Side-chain swaps in a minibinder against a bacterial SpoU-type methyltransferase

A helical glutamate stood out at this site, held by arginines from both helices of the binder. It belonged to the target, a bacterial tRNA/rRNA methyltransferase SpoU type domain-containing protein, and its partner was a 66-residue minibinder. All structures here were computed, and every outcome was a prediction drawn from the modeled interface, with nothing measured.

Target sequence: MKLDAKKLRLSEHDPKAFKHIKRNPVYIIVDDVLDTYNIGAIFRLADAVAVQKVYLCAGSETPPNHRIKKASINTTEWVPWEYCETALDAIVKLRREVPDIQIVSVEQNEKSVPYDKIPYTFPVALIVGHETTGVTQEAMDASDYIAEMPMWGINVSMNVMVSLGIMLYEVMRYRK

Starting binder: MSRRERQRARDVEELEEAAEEIAELRRDNPGGKHMSPASRARLEALRARIRELRERLREQRRERRQ

Structure prediction before any mutation:
Amino acid sequence: MKLDAKKLRLSEHDPKAFKHIKRNPVYIIVDDVLDTYNIGAIFRLADAVAVQKVYLCAGSETPPNHRIKKASINTTEWVPWEYCETALDAIVKLRREVPDIQIVSVEQNEKSVPYDKIPYTFPVALIVGHETTGVTQEAMDASDYIAEMPMWGINVSMNVMVSLGIMLYEVMRYRK
Amino acid sequence: MSRRERQRARDVEELEEAAEEIAELRRDNPGGKHMSPASRARLEALRARIRELRERLREQRRERRQ
Repeated sequence: MKLDAKKLRLSEHDPKAFKHIKRNPVYIIVDDVLDTYNIGAIFRLADAVAVQKVYLCAGSETPPNHRIKKASINTTEWVPWEYCETALDAIVKLRREVPDIQIVSVEQNEKSVPYDKIPYTFPVALIVGHETTGVTQEAMDASDYIAEMPMWGINVSMNVMVSLGIMLYEVMRYRK
Repeated sequence: MSRRERQRARDVEELEEAAEEIAELRRDNPGGKHMSPASRARLEALRARIRELRERLREQRRERRQ
């Protein structure tokens, strides 16, 4: 049974009420995303997919922050997260703590491949980056794959929360 | 600890060391693009090492799954 979203926003919320939620072996690394609306949407996506943890890196805004909490529909209260000084630090932590983790940066460059051609395995971490400068070079260097989304229109970029949403649901197609 | 686990642990440790040195370079050169040629060369060497360690970790994973 799912809780009503309105009840979750209006009632006192006890963190212990959700400690038994089974989470998928999916991680999100947020590399210098500044816009609190985008970060709130990322938490909403993380909740929808039941990701294991979100890493907020570098200049990314973090909870507590009322704009993030509102945009996330309070999902920051139960989606696990932590801060890392850099996305590379988050990658190092994950490689130490999560054996066999596959690291995938969402970015377009000379080494990227189409997002739907990657042989995804679990556990997996997805890295999304700064709205204008993208994922840092060191994080991409440490990634097993760089996944791009083909653009057929005039615009050359896609909003980070939209990109992450597409990536998460593509990765979840491999979950059994 | 198996031989493969020891090798992975060593490679992750080296990755952490590279990450820490990059952090030092960036703290010593705020603003980034005004790095000295020596610091820029060191940064590129560290990036190359990171790519090498990533490939080693990827190969170790493939071996484990066979």

That glutamate was E138, and the binder arginines were R26 and R47. Binder helix 1 ran along the target helix bearing L88, V92, R95 and R96. Helix 2 presented a row of arginines to an acidic stretch of the target, from E138 past D141 and D144 to D100. Each step made one or more swaps in the incumbent, the best design so far, and was judged against it.

1. For the R51->K + R61->Y variant, predicted binding deteriorated sharply. On helix 2, R51 had formed a salt bridge with target D141, close to the like-charged K111, while R61 had hydrogen-bonded to the target's T121 and D100 backbone. The variant could not be placed reliably. Losing the guanidinium groups may have weakened both sites, but the swaps could not be judged separately.

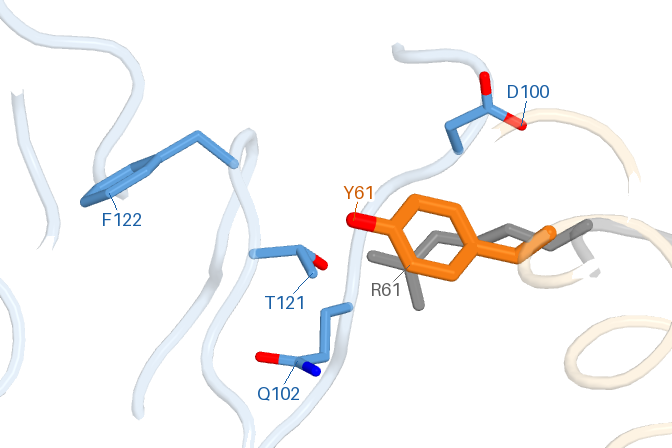
R61->Y laid onto the incumbent's pose, with the old side chain gray, the new one orange, and target D100, Q102, T121 and F122 blue. Throughout, dashed lines are the polar contacts of just the one model drawn; the text goes by what most predictions agree on, which may be fewer bonds.

2. Here I50->V greatly lowered predicted binding. I50, on helix 2, had rested against target D141 and A142, and with valine no trustworthy arrangement of the complex emerged. Valine keeps the branched, nonpolar character and is only one carbon smaller, so the old contacts did not explain so large a loss in this background.

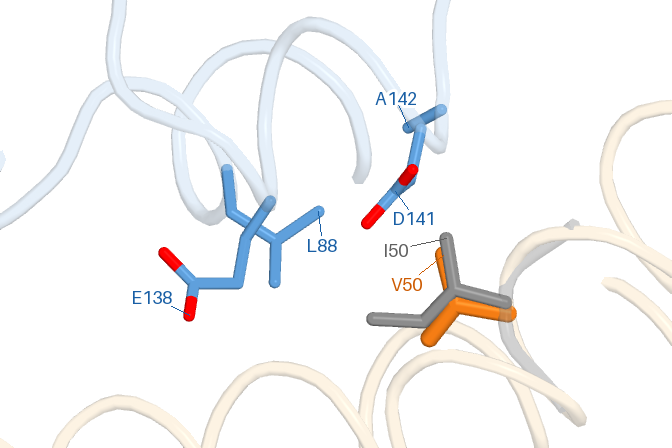
I50->V laid onto the incumbent's pose, among target L88, E138, D141 and A142.

3. Per the model, A19->S + R64->F probably lowered affinity by a wide margin. A19 on helix 1 had sat against target L88, and R64, near the end of helix 2, had paired with target D100. The variant's placement was uncertain. Either a hydroxyl beside a leucine or the loss of a charge pair could have been responsible.

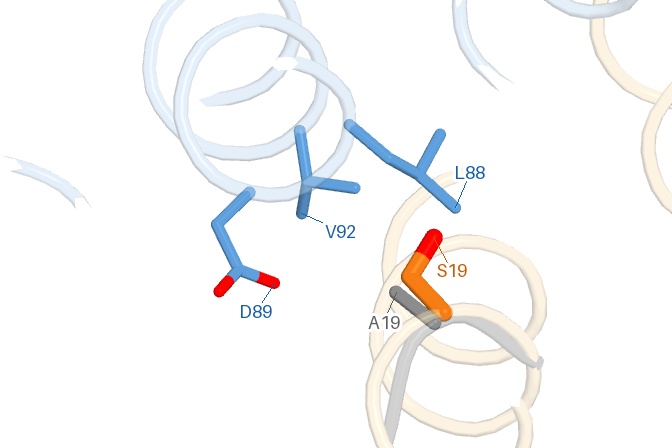
A19->S overlaid on the incumbent's pose, near target L88, D89 and V92.

4. With L43->F + I50->V, modeled binding deteriorated severely. Binder L43 had only grazed target E138, while I50, two turns along helix 2, had lain against target D141 and A142. There was no dependable complex to inspect. Since the valine alone had already fared badly in this background, the phenylalanine evidently offered no rescue.

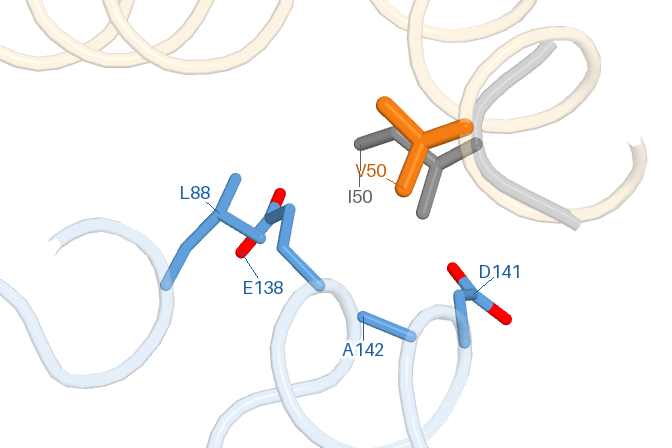
I50->V from the paired swap, overlaid on the incumbent's pose beside target L88, E138, D141 and A142.

5. Here S39->D + R61->A lowered predicted binding. Binder position 39 made no lasting contact in either form. A61 still touched target D100 but could not supply the arginine's hydrogen bonds to that residue's backbone and to T121. Binder R65 took those bonds over, and R54 settled against target D144, yet the rearrangement apparently fell short of compensating.

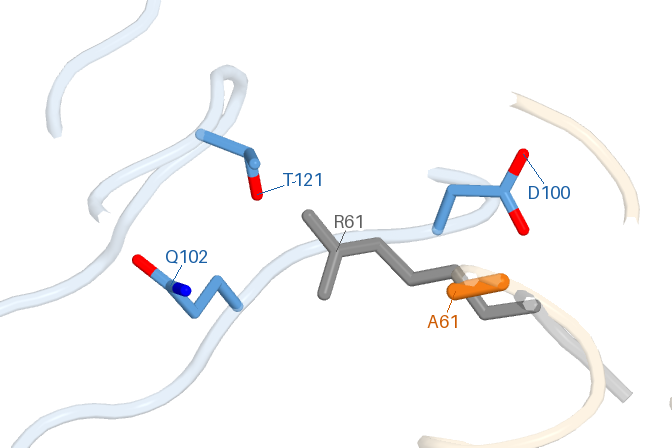
R61->A beside target D100, Q102 and T121.

6. According to the model, R61->V probably cut affinity steeply. A valine side chain cannot donate the hydrogen bonds that R61 had made to the target's D100 backbone and T121, and the variant found no convincing seat. This isolated swap suggested that these target loops favored a long, polar side chain.

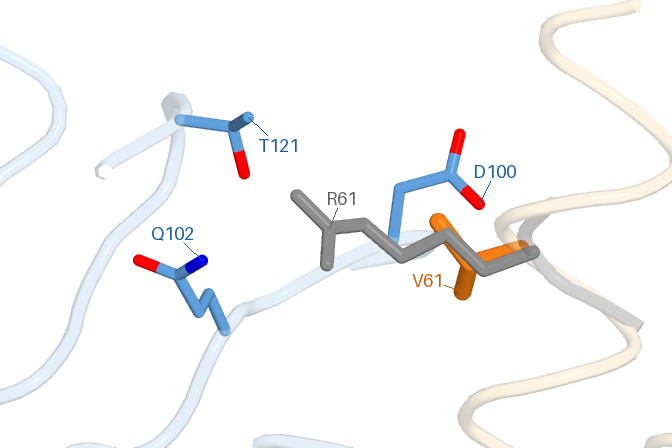
R61->V laid onto the incumbent's pose, with target D100, Q102 and T121.

7. For the R64->H variant, computed binding deteriorated markedly. R64 had made a salt bridge with target D100, and after the swap the binder's position was unresolved. Histidine is shorter and mostly uncharged at neutral pH, so it was probably a poor partner for the aspartate.

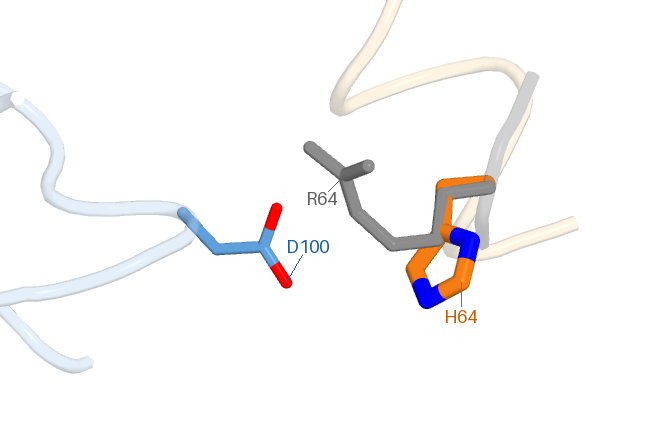
R64->H overlaid on the incumbent's pose, next to target D100.

8. Here V12->M lowered predicted binding substantially, leaving the starting design as the incumbent. On helix 1, valine and methionine both leaned on target R95 and R96, so the contacts did not account for the loss. The longer, more flexible methionine may have fitted less comfortably where a compact side chain sufficed.

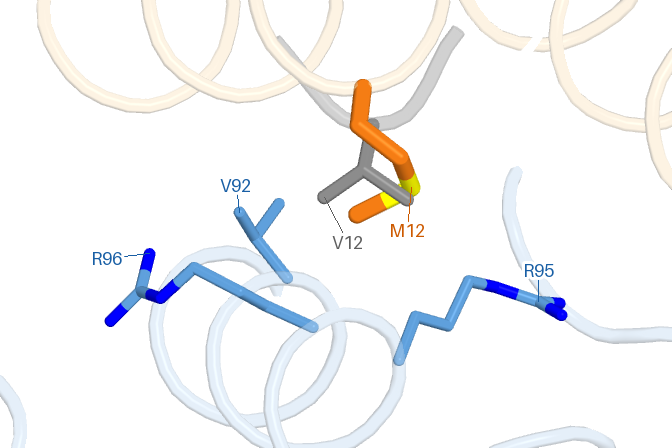
V12->M with target V92, R95 and R96.

9. Per the model, R58->F probably boosted affinity greatly, and the variant became the incumbent. R58 on helix 2 had lain against target D144 and hydrogen-bonded to its backbone. Phenylalanine gave up that bond but covered both D144 and the neighboring Y145, while binder R54 lost its bond to the target's D141 backbone. Setting a broad nonpolar ring against the tyrosine seemed to outweigh both losses.

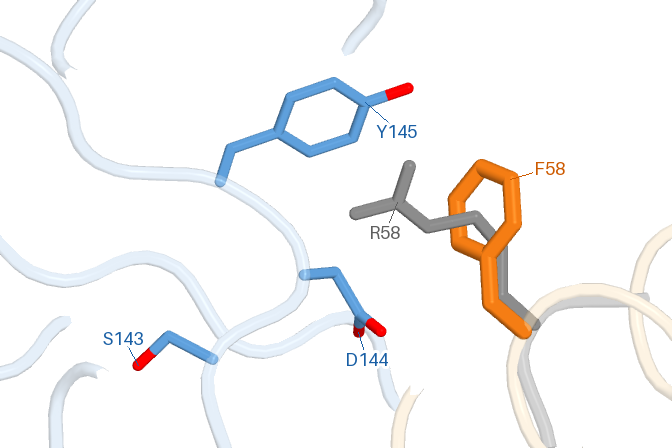
R58->F beside target S143, D144 and Y145.

10. For the R8->N + R26->K variant, predicted binding fell sharply. In the new incumbent, R8 had hydrogen-bonded to the backbone of target R95 and P99 and rested on the proline, while R26 had paired with target E138. The variant could not be positioned with confidence. Anchors at both ends of helix 1 had changed together, so neither could be singled out.

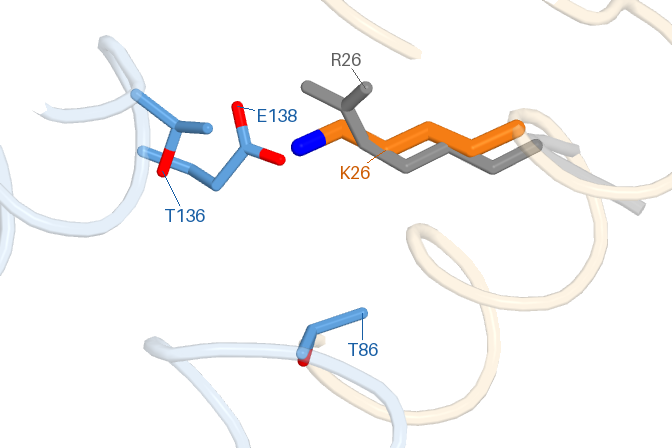
R26->K laid onto the incumbent's pose, near target T86, T136 and E138.

11. Here E13->D kept predicted binding about steady and was not carried forward. E13 on helix 1 had merely brushed target R96, whereas the shorter aspartate formed a salt bridge with it. The new pair may have added little because binder E16 already engaged that arginine, and because exposed charges must shed water to meet.

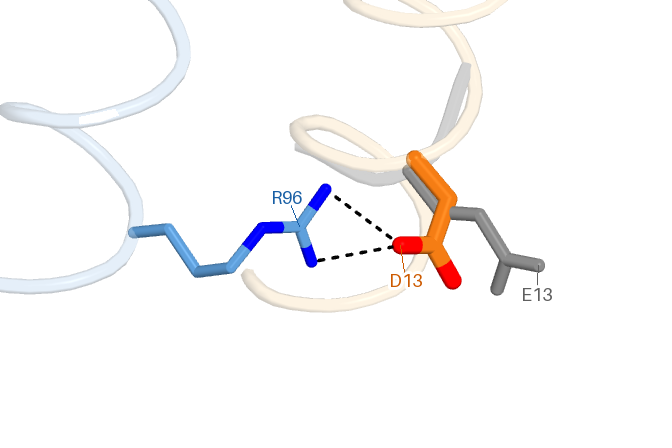
E13->D next to target R96.

12. In the model, R54->F + R61->K probably reduced affinity drastically. R54 had lain across target A142 and S143, hydrogen-bonding to the serine's backbone, and R61 had bonded to the target's D100 backbone and T121. No reliable complex was obtained. Phenylalanine has no side-chain donor and lysine lacks arginine's broad, planar set of donors, so either swap could have loosened helix 2.

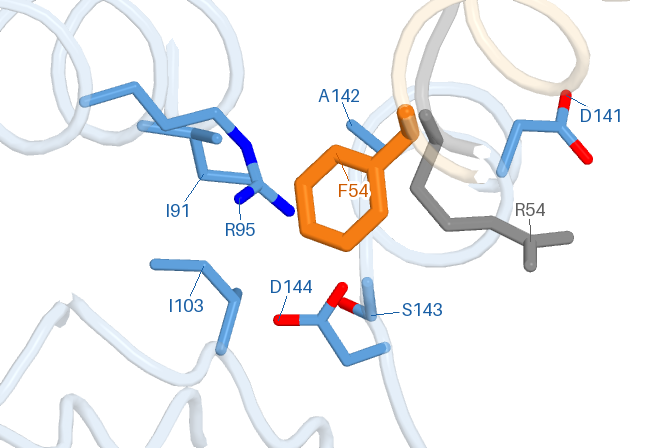
R54->F overlaid on the incumbent's pose, with target residues including R95, D141, A142, S143 and D144.

13. For the E21->Q + I50->V variant, predicted binding improved, and both swaps joined F58 in the incumbent. Position 21 on helix 1 had no persistent target contact before or after. V50 retained the contacts with target D141 and A142 and also met L88, a suitable nonpolar partner. Yet the same valine had fared badly in steps 2 and 4. F58 may have changed how the helix sat, or removing E21's negative charge may have suited this acidic site; neither new swap could be credited alone.

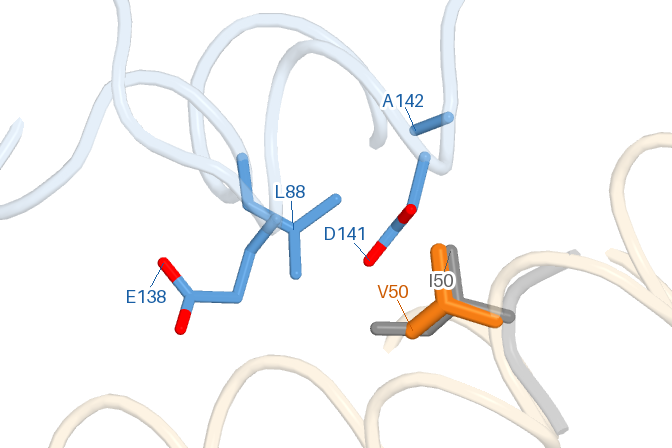
I50->V among target L88, E138, D141 and A142.

14. Here R26->K lowered computed binding considerably. Lysine preserved the salt bridge with target E138, although at the far end of helix 1, R8 lost its hydrogen bond to the target's P99 backbone. These modest changes did not fully explain the drop. Positive charge alone seemed insufficient, and arginine's reach or geometry may have helped to position the helix.

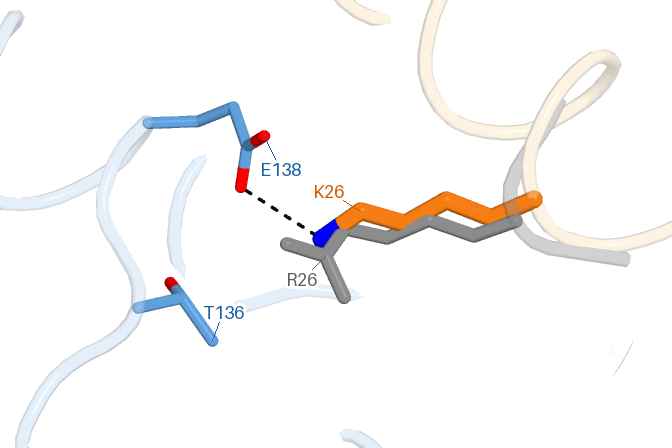
R26->K with target T136 and E138.

15. Per the model, R8->N probably lowered affinity. R8 had reached the backbone of target R95 and P99, but the shorter asparagine made no sustained contact. Helix 2 adjusted too: R64 lost a bond to the target's P99 backbone, and R61 traded its hydrogen bonds with target D100 and T121 for one to the I101 backbone and a salt bridge with D144. That put it near the positive target R95. R8 thus appeared to help organize this end of the interface.

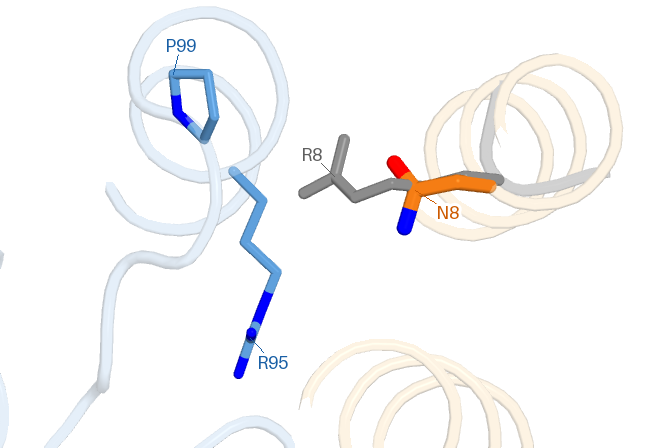
R8->N beside target R95 and P99.

16. With F58->L, modeled binding deteriorated. The phenylalanine had covered target D144 and Y145, whereas leucine scarcely reached D144 and lost the tyrosine. Binder R54 regained its bond to the target's D141 backbone without making up the difference. Together with step 9, this suggested that the ring's reach and flat surface mattered beyond simple hydrophobicity.

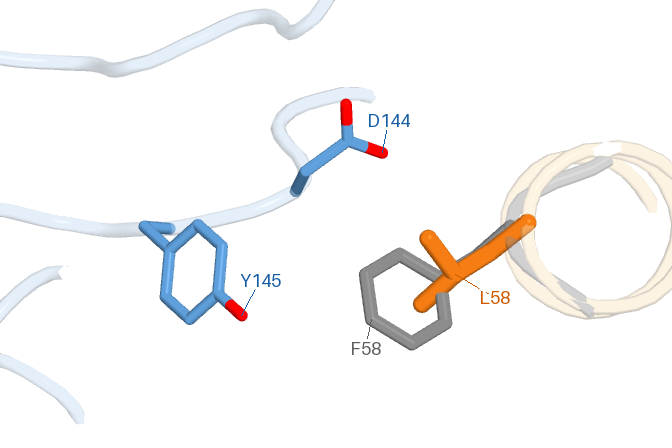
F58->L with target D144 and Y145.

17. Here S39->D left predicted binding essentially steady, and the incumbent stayed. Neither side chain, early in helix 2, engaged the target consistently, and the loss of binder R54's bond to the target's S143 backbone carried no evident cost. This pointed to R61->A as the likelier cause of the decline in step 5, although the background had since changed.

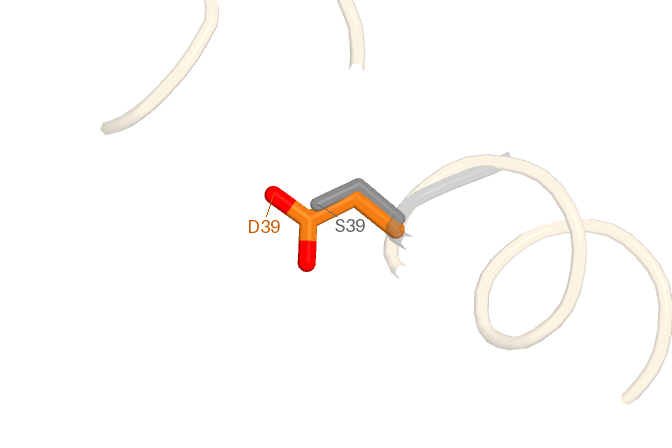
S39->D, with no target residue close enough to be drawn.

18. By the model's estimate, R4->I + R62->Q probably did not alter affinity appreciably, and neither swap was kept. Position 4 on helix 1 and position 62 on helix 2 had no stable contact with the target before or after. Removing both positive charges to so little effect suggested that the placement of arginines mattered more than the binder's net charge.

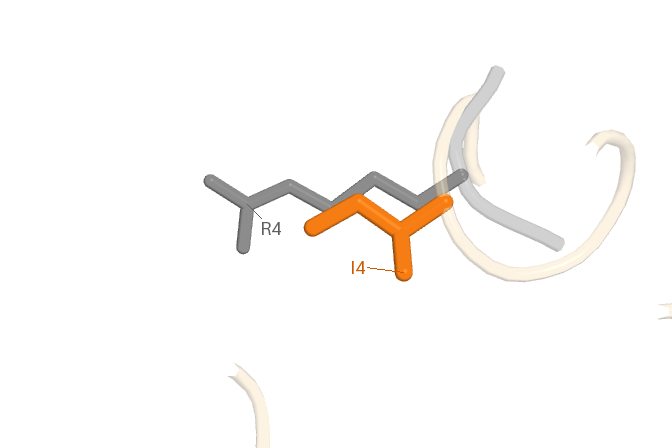
R4->I, with no target residue near enough to appear.

The best design overall was the one from step 13, carrying E21->Q + I50->V + R58->F. Its predicted binding was far better than that of the start, and its interface was modeled with confidence.

Final binder: MSRRERQRARDVEELEEAAEQIAELRRDNPGGKHMSPASRARLEALRARVRELRERLFEQRRERRQ

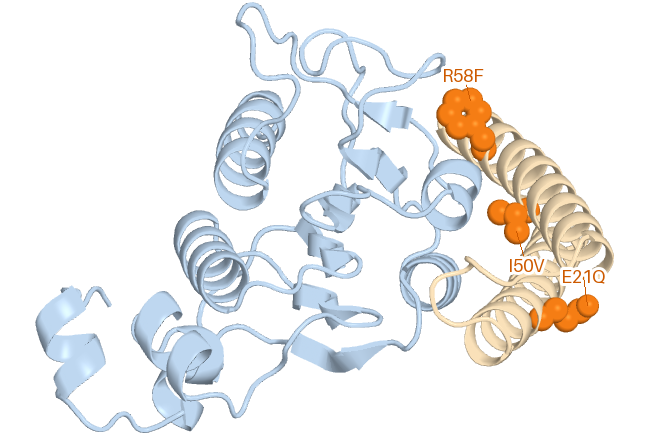
The whole final complex, with the target pale blue, the binder pale orange and the side chains that differ from the start as orange spheres.

The predictions favored a binder with a compact nonpolar center and arginines at either end. The clearest gain came from an aromatic ring at binder position 58, against target D144 and Y145, where both arginine and leucine did worse. In the center, binder V12, L15 and A19 lay along target R96, V92 and L88, and position 50 offered a branched aliphatic side chain to target D141 and A142. Valine was favored there only in the design that also carried Q21 and F58.

Single swaps supported keeping binder R8 for the target backbone at R95 and P99, R26 for target E138, R61 for target D100 and T121, and R64 for target D100. Binder E16, R27, R47, R51 and R54 also held polar contacts in the final model, but none was tested alone. The predictions argued against shortening the anchoring arginines, even to lysine at position 26, and against methionine at position 12. They offered little reward for an extra salt bridge to target R96 or for the swaps tried at binder positions 4, 39 and 62, away from the interface.